Side-chain choices for a minibinder against a bacterial DJ-1/PfpI protein

A surface that mixes aromatic rings with acidic and amide groups poses a chemical problem. Covering the rings can favor association, but polar groups buried along with them give up their water and may need new partners. The target here, a bacterial DJ-1/PfpI domain-containing protein, presents such a surface on its helices and loops. The binder has 69 residues and faces it with two helices.

Target sequence: MNTFIYLYPETSFFEVDLVAYFMKTVGNVTILTDDDRIIETNEGVRVMADLSIGEISAADIDVLVICGGNTDNIKKLSQLNNLIRECQKKNKVIGGICAGKNIVTKALCIENDSKHTQTLDGTIVLSPGNEYVDFALAIGKAVNIYKDEADYQETITYFKLFQYPDNAR

Starting binder sequence: PTEAEKEELRKFYKEQLESLASLRKQTQDHYAKVPDGDTADRDLSERDLAGIAFLMILFAAALEKVNNS

Co-folded model of the target and the binder:
Amino acid sequence: MNTFIYLYPETSFFEVDLVAYFMKTVGNVTILTDDDRIIETNEGVRVMADLSIGEISAADIDVLVICGGNTDNIKKLSQLNNLIRECQKKNKVIGGICAGKNIVTKALCIENDSKHTQTLDGTIVLSPGNEYVDFALAIGKAVNIYKDEADYQETITYFKLFQYPDNAR
Amino acid sequence: PTEAEKEELRKFYKEQLESLASLRKQTQDHYAKVPDGDTADRDLSERDLAGIAFLMILFAAALEKVNNS
């Protein structure tokens, strides 16, 4: 399972932190940027890029995630839009959160009025920034990372309800 | 962002920090009950605690940024 998280200067990294955490349990997580070697997030965290957007194709991607932030800092928007479209054509999972939601919906010509996390066509996950937990849960669901319904419900209990599950662990 | 939007962000970050602190406490309390020989359950608790700690660092930094803006 190959998950790519697209970052740019002044992203809000908390929006995708749990996506990285969940998806690392079933595969690789790769930080994708325009050409920056290091990104400083809105939180002041410095994240090292693994790859540039020009170095990959949709064929190499199982999950593409677009983080929210200051989209004025995106320098290769046309290449990003093309990658998003090619991922959709190949039925890859695509996630967009906060401003990243708007990038995805604009690239795919989707009308989305929901104020809550949605999955469209089973593969396109769109969230407001405050629903960062639901975003991660929905991406995991779209690629079926959970062993069973009990594992899924325990993950919800822990990360969304902030409760240690009685029979997990 | 407007002053109203900043206030909504402060509320959100504070609520996440409080909820994560509670979850960290619950995880630590469970970890304290794990027998020394059960390394698998101990390793899972340590991984979850590290993930919670990092997310709390992100929200604390985000809150400081909003407070200073």

Every structure and every effect on binding described here is computed, not measured. Each round makes one or two substitutions in the binder and compares the result with the baseline, the best design so far, which at first is the starting sequence.

Round 1. What does Gln26Tyr do in the binder's first helix?

Prediction: Computed binding goes down sharply. Gln26 hydrogen-bonds to the target's backbone at Phe162 and Tyr164, whereas tyrosine only rests against Tyr164. The amide probably suits this loop because exposed backbone needs a polar partner. The baseline keeps glutamine.

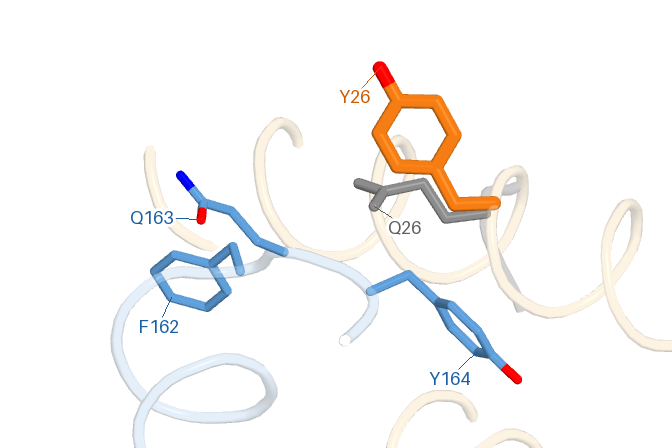
Gln26Tyr beside target Phe162, Gln163 and Tyr164, with the old side chain gray, the new one orange and target residues blue. Here and below, any dashes link polar atoms that lie close in one sampled model; a bond that most other predictions lack is treated as absent in the text.

Round 2. How does Phe12Ala, earlier in that helix, fare?

Prediction: Binding is expected to stay about the same, so the baseline stands. Alanine gives up the ring's packing against target Phe14, Asn130 and Tyr132. Binder Tyr13 and Gln16 also stop packing against target Phe14 and Tyr132, respectively. The contacts do not explain why these losses cost so little.

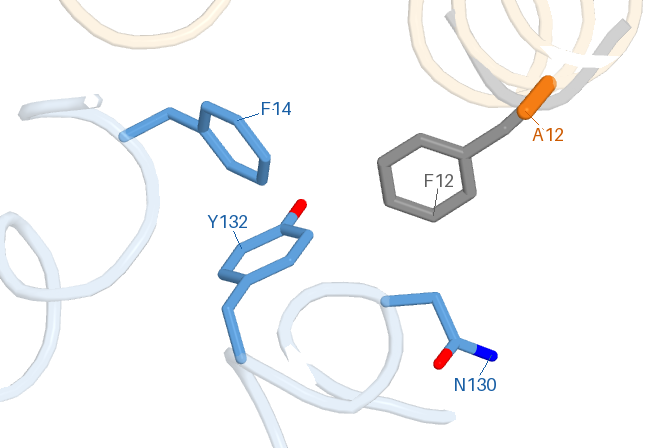
Phe12Ala with target Phe14, Asn130 and Tyr132.

Round 3. What follows from Leu58Ser in the second helix?

Prediction: Predicted binding is much weaker. Leu58 lies against target Phe13, Phe14, Asp17 and Glu43. Serine only grazes the last three, and binder Tyr13 loses touch with target Phe14. A small polar group seems a poor replacement for hydrocarbon covering aromatic rings, and leucine stays.

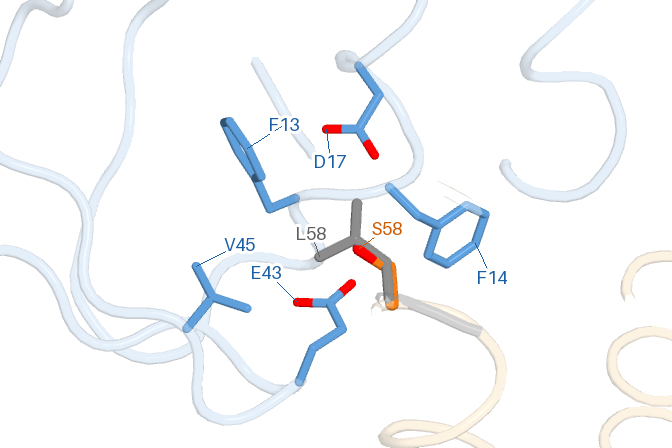
Leu58Ser among target Phe13, Phe14, Asp17, Glu43 and Val45.

Round 4. What happens with Leu23Gln + Asp48Ile, one substitution in each helix?

Prediction: The pair is expected to hurt badly and is dropped. Leu23 nestles against target Tyr158, Phe162 and Gln163; glutamine loses Gln163 but adds a hydrogen bond to the Tyr158 backbone. Ile48 still touches target Tyr158 but cannot make aspartate's hydrogen bond to target Tyr21. Binder Arg47 also lets go of Tyr21, and binder Ile52 of Tyr158. Either substitution could be responsible.

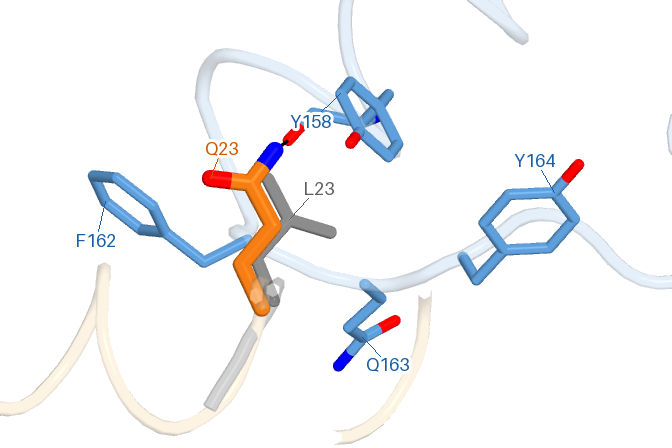
Leu23Gln with target Tyr158, Phe162, Gln163 and Tyr164.

Round 5. How does Leu58Thr + Ala61Ser compare with the baseline?

Prediction: It is predicted to weaken binding greatly and is set aside. Thr58 stays against target Phe14 and Glu43 and hydrogen-bonds to Asp17, but no longer reaches Phe13. Ser61 touches target Glu43 as alanine does. Binder Arg47 loses its packing with target Tyr21, and binder Lys65 a hydrogen bond to target Asn42. The new polar contact apparently cannot repay the losses.

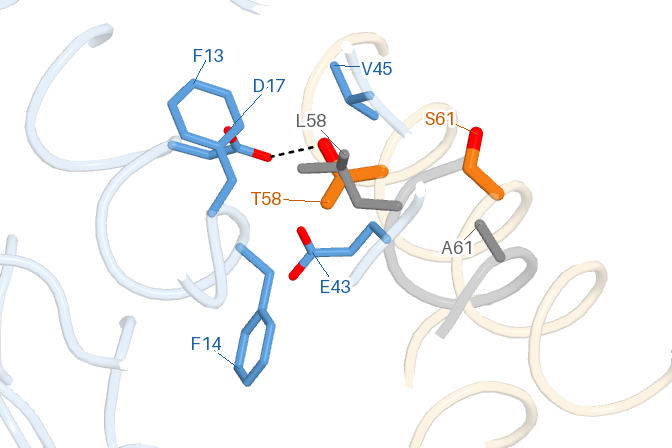
Leu58Thr + Ala61Ser with target Phe13, Phe14, Asp17, Glu43 and Val45.

Round 6. What does Ala61Ser do alone?

Prediction: Computed binding is essentially unchanged, and alanine remains. Serine preserves the contact with target Glu43, although binder Arg47 again stops packing against target Tyr21. This points to Leu58Thr as the likely source of the damage in round 5.

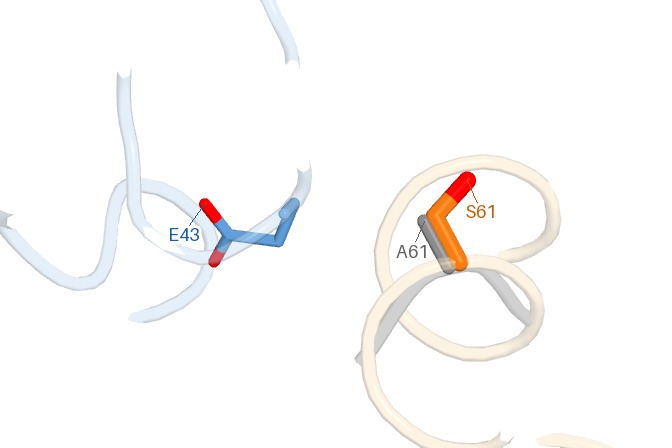
Ala61Ser next to target Glu43.

Round 7. What comes of enlarging a side chain in each helix with Gln16Phe + Ala62Arg?

Prediction: Predicted binding is far weaker, and neither is kept. In the baseline, Gln16 both packs against and hydrogen-bonds to target Tyr132, while Ala62 just brushes target Glu43. Phenylalanine lacks the polar group for that bond, and arginine needs much more room than alanine. The variant cannot be placed reliably on the target, however, so the cause remains open.

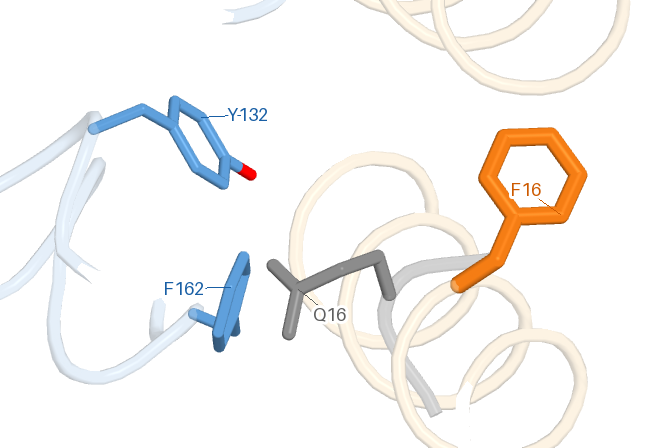
Gln16Phe, overlaid on the baseline's pose, near target Tyr132 and Phe162.

Round 8. What is the effect of His30Arg + Leu58Gly?

Prediction: Computed binding goes down steeply, so the baseline holds. Arg30 leans on target Tyr164 without histidine's hydrogen bond. Gly58 leaves target Phe13, Phe14 and Asp17 and scarcely reaches Glu43. Binder Tyr13, Thr27 and Leu55 lose packing too. Removing leucine is a plausible cause, especially as glycine also tends to destabilize helices, but the pair does not separate the effects.

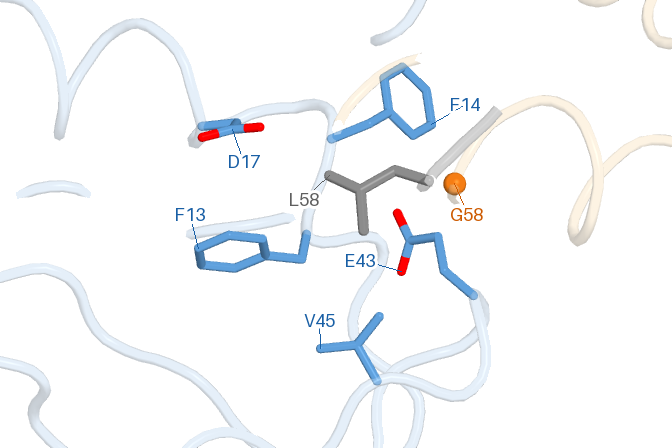
Leu58Gly with target Phe13, Phe14, Asp17, Glu43 and Val45.

Round 9. How does the design respond to Gln16Trp?

Prediction: This substitution is expected to hurt a great deal, and glutamine stays. Tryptophan spreads over target Tyr132, Val133 and Phe162 but forfeits the hydrogen bond to Tyr132. Binder Tyr13, Leu20 and Ala61 lose their packing against target Phe14, Phe162 and Glu43, respectively. The bulky ring may gain its own contacts at the expense of the wider fit.

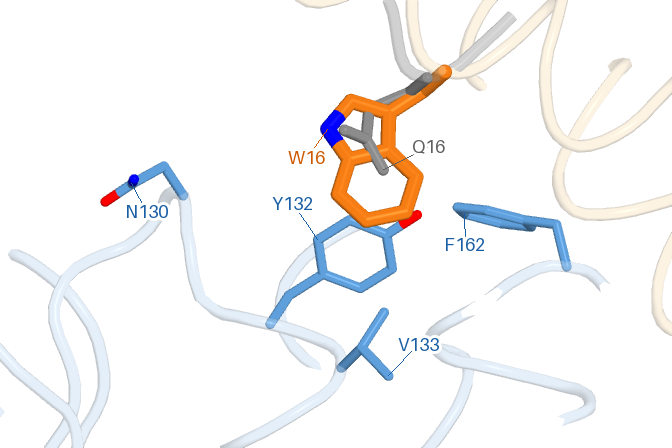
Gln16Trp with target Asn130, Tyr132, Val133 and Phe162.

Round 10. What about Asp41Glu + Leu58Gly, both in the second helix?

Prediction: Predicted binding is weaker, and the pair is not adopted. Position 41 exchanges contact with target Arg169 for a hydrogen bond to target Tyr164, while binder Leu44 picks up Arg169. Gly58 again retains only a faint touch on target Glu43. The decline is milder than in round 8, perhaps because Glu41 compensates or because His30 is intact.

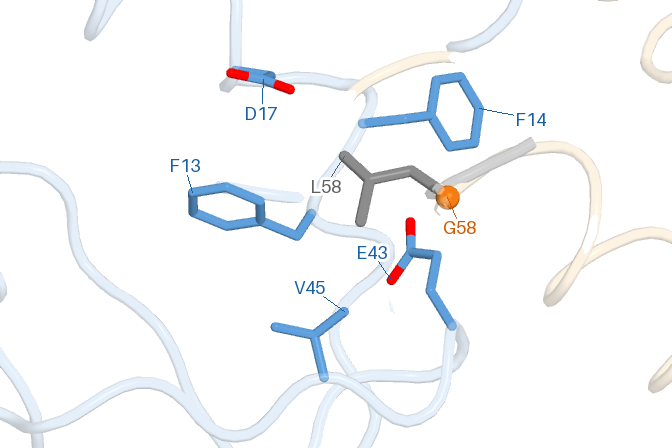
Leu58Gly facing target Phe13, Phe14, Asp17, Glu43 and Val45.

Round 11. What does Leu20Pro do in the middle of the first helix?

Prediction: It is predicted to weaken binding severely and is discarded. Leu20 sits against target Phe162, whereas the variant has no dependable bound arrangement. Proline lacks the backbone NH needed for helical hydrogen bonding, so a disrupted helix is a reasonable guess.

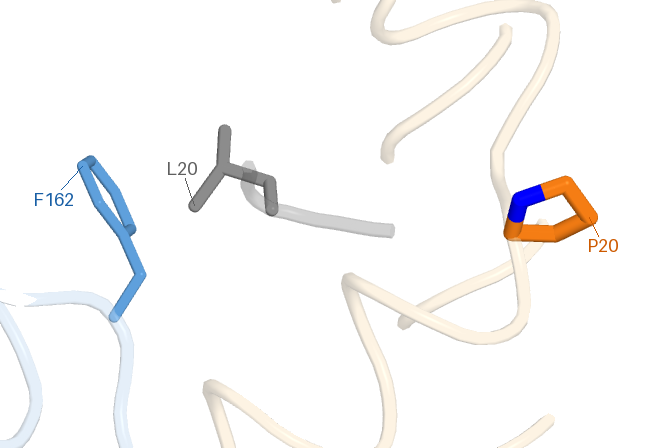
Leu20Pro, superimposed on the baseline's pose, beside target Phe162.

Round 12. How does Ala62Leu fare, late in the second helix?

Prediction: Computed binding goes down a long way, and the baseline is retained. Alanine makes only glancing contact with target Glu43. Branched leucine might crowd this spot, but the variant's position on the target is too uncertain for contacts to supply an explanation.

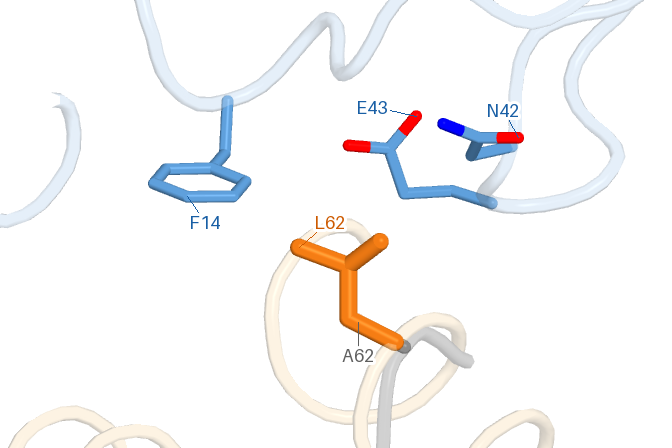
Ala62Leu, overlaid on the baseline's pose, with target Phe14, Asn42 and Glu43.

Round 13. What results from Phe12Met + Leu23Pro in the first helix?

Prediction: Together they are expected to hurt severely, and both are dropped. The original residues cover separate target patches, Phe12 around Phe14 and Tyr132, and Leu23 around Tyr158 and Phe162. No trustworthy complex emerges for the variant. Since position 12 tolerates alanine, proline within the helix is the likelier cause, though it is not tested alone.

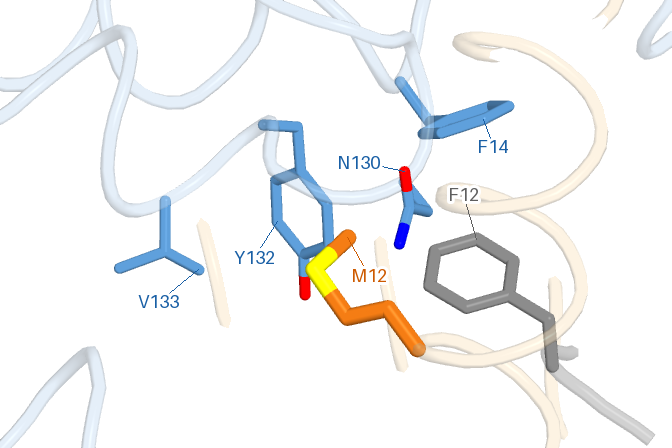
Phe12Met, placed in the baseline's pose, with target Phe14, Asn130, Tyr132 and Val133.

Round 14. What does Ala61Leu do?

Prediction: Predicted binding hardly moves, so alanine stays. Leucine meets target Glu43, just as alanine and serine do, and finds no further partner. This position appears fairly indifferent to size and polarity.

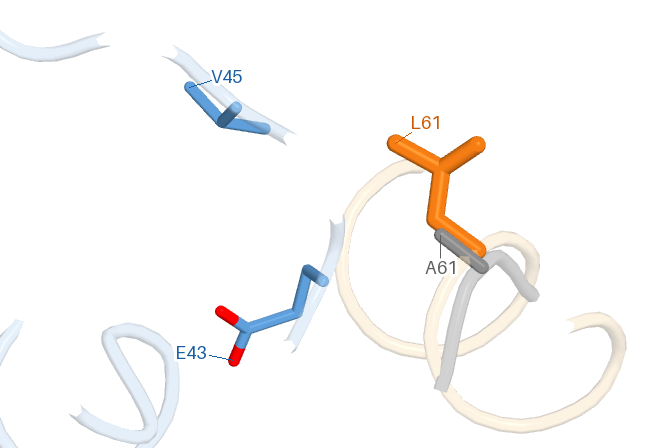
Ala61Leu near target Glu43 and Val45.

Round 15. What happens with Gly51Leu + Ala62Met in the second helix?

Prediction: The pair is predicted to strengthen binding and becomes the baseline. Gly51 hardly reaches target Tyr21, while leucine packs against both Tyr21 and Phe159. Met62 turns alanine's faint contact into packing with target Phe14, Asn42 and Glu43. Binder Phe54 gains target Val45, although binder Leu55 loses target Leu18 and Tyr132, and binder Leu58 loses target Asp17.

Both new side chains plausibly fill space beside aromatic rings, and neither can take the credit alone. Flexible, unbranched methionine may fit position 62 where leucine does not, but the change at 51 could also alter what fits there.

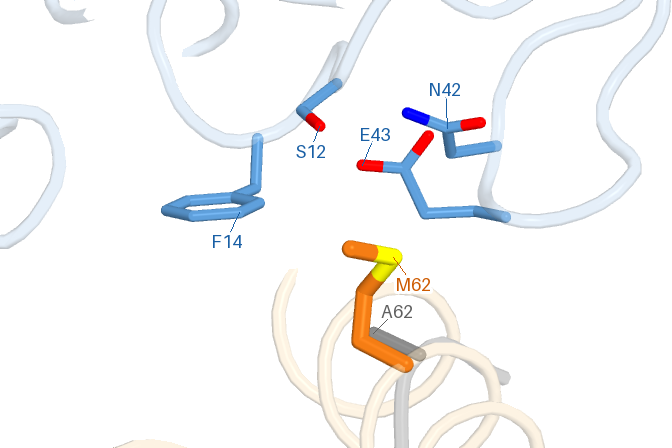
Ala62Met with target Ser12, Phe14, Asn42 and Glu43.

Round 16. How does Leu44Lys, early in the second helix, affect this baseline?

Prediction: Computed binding goes up, and Lys44 is carried forward. Leucine has no consistent target partner here, and lysine only skims target Tyr21. Binder Leu58 regains target Asp17, binder Lys65 trades hydrogen bonding for packing at target Asn42, and binder Ile52 loses target Tyr158. A charged side chain may suit a largely exposed position, but the contacts offer no clear explanation.

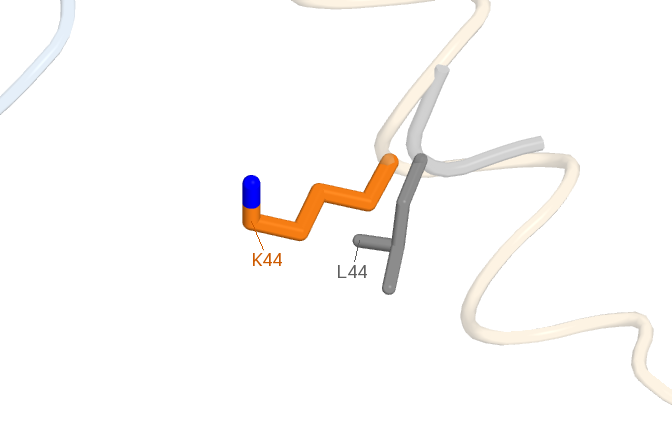
Leu44Lys, with no target residue near enough to be drawn.

Round 17. What follows from Arg47Trp, a turn farther along?

Prediction: Predicted binding is much weaker, so arginine remains. Arg47 lies along target Tyr21 and hydrogen-bonds to it through the binder's backbone, whereas tryptophan hardly meets that ring. The backbone bond from binder Asp48 to Tyr21 also disappears, as does the bond from binder Gln26 to target Phe162. The rigid indole may disturb how both helices sit.

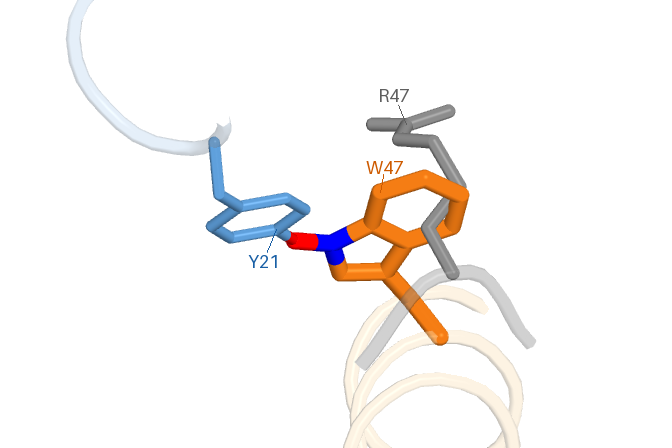
Arg47Trp beside target Tyr21.

Round 18. What is the effect of Asp48Gln?

Prediction: It is expected neither to help nor to hurt appreciably, and aspartate is kept. Glutamine still packs against target Tyr158, but binder positions 47 and 48 lose their hydrogen bonds to target Tyr21. Those bonds seem dispensable in this baseline, a reason not to blame them alone for rounds 4 and 17.

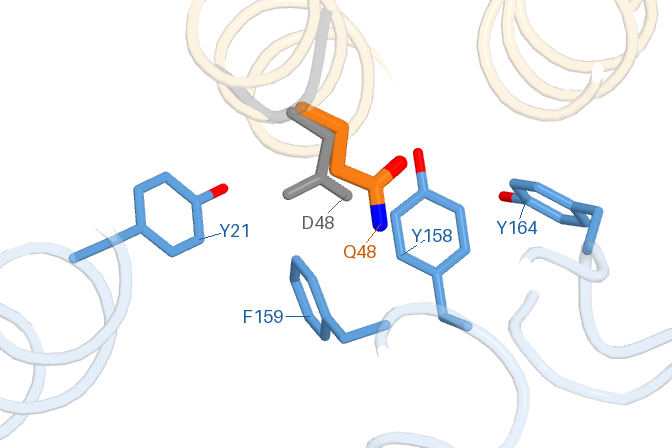
Asp48Gln with target Tyr21, Tyr158, Phe159 and Tyr164.

Round 19. How does Phe59Ile fare in the second helix?

Prediction: Computed binding stays about level, leaving the baseline unchanged. Isoleucine contacts target Phe14 and Tyr132 as phenylalanine does, and binder Leu55 shifts from target Asp17 to those same rings. Nonpolar bulk seems sufficient here, with or without an aromatic ring.

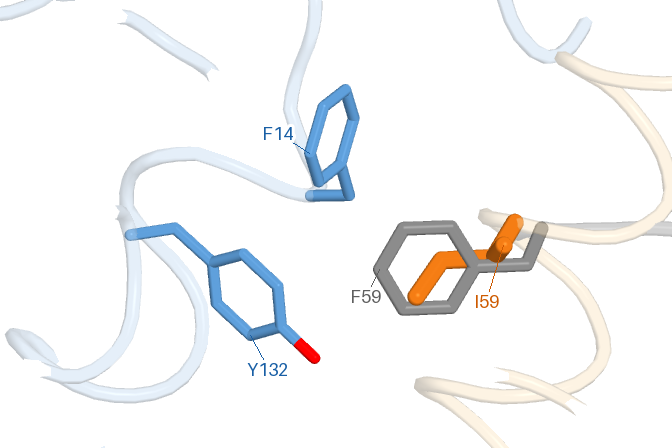
Phe59Ile with target Phe14 and Tyr132.

The best design overall is that of round 16, carrying Leu44Lys + Gly51Leu + Ala62Met. Its predicted binding is far stronger than that of the starting binder, and its interface is modelled with confidence.

Final binder sequence: PTEAEKEELRKFYKEQLESLASLRKQTQDHYAKVPDGDTADRDKSERDLALIAFLMILFAAMLEKVNNS

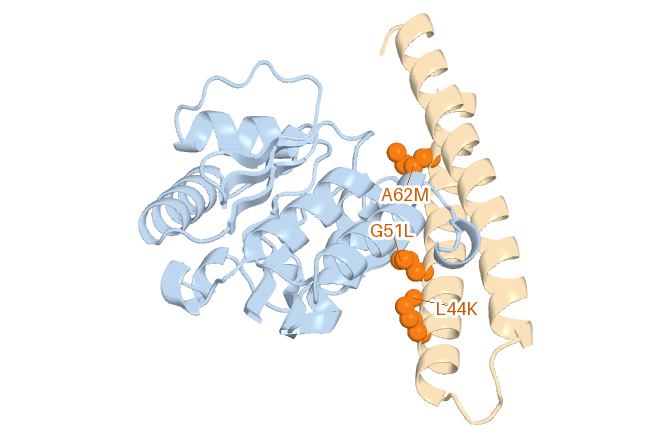
The whole final complex, with the target pale blue, the binder pale orange and the side chains from Leu44Lys, Gly51Leu and Ala62Met as orange spheres.

Against this target, the predictions favor well-fitted nonpolar side chains over the aromatic patches. The clearest case is binder Leu58 against target Phe13 and Phe14, since every variant with serine, threonine or glycine there has weaker computed binding. Binder Leu51 and Met62 are favored as a pair, one reaching target Tyr21 and Phe159, the other target Phe14, Asn42 and Glu43.

Among the binder's polar residues, the predictions favor Gln26 for the target's loop backbone, Gln16 for target Tyr132 and Arg47 alongside target Tyr21. They also prefer lysine to leucine at 44. Keeping binder Leu20, Leu23 and His30 is prudent, although that evidence comes only from proline or paired substitutions. Binder positions 12, 59 and 61 accept the single replacements tried, and 48 accepts glutamine.

The predictions argue against large aromatics at binder positions 16, 26 and 47, proline within the first helix, small or polar residues at 58, and leucine introduced alone at 62. They favor added bulk only where it appears to fill available space while leaving both helices seated on the target.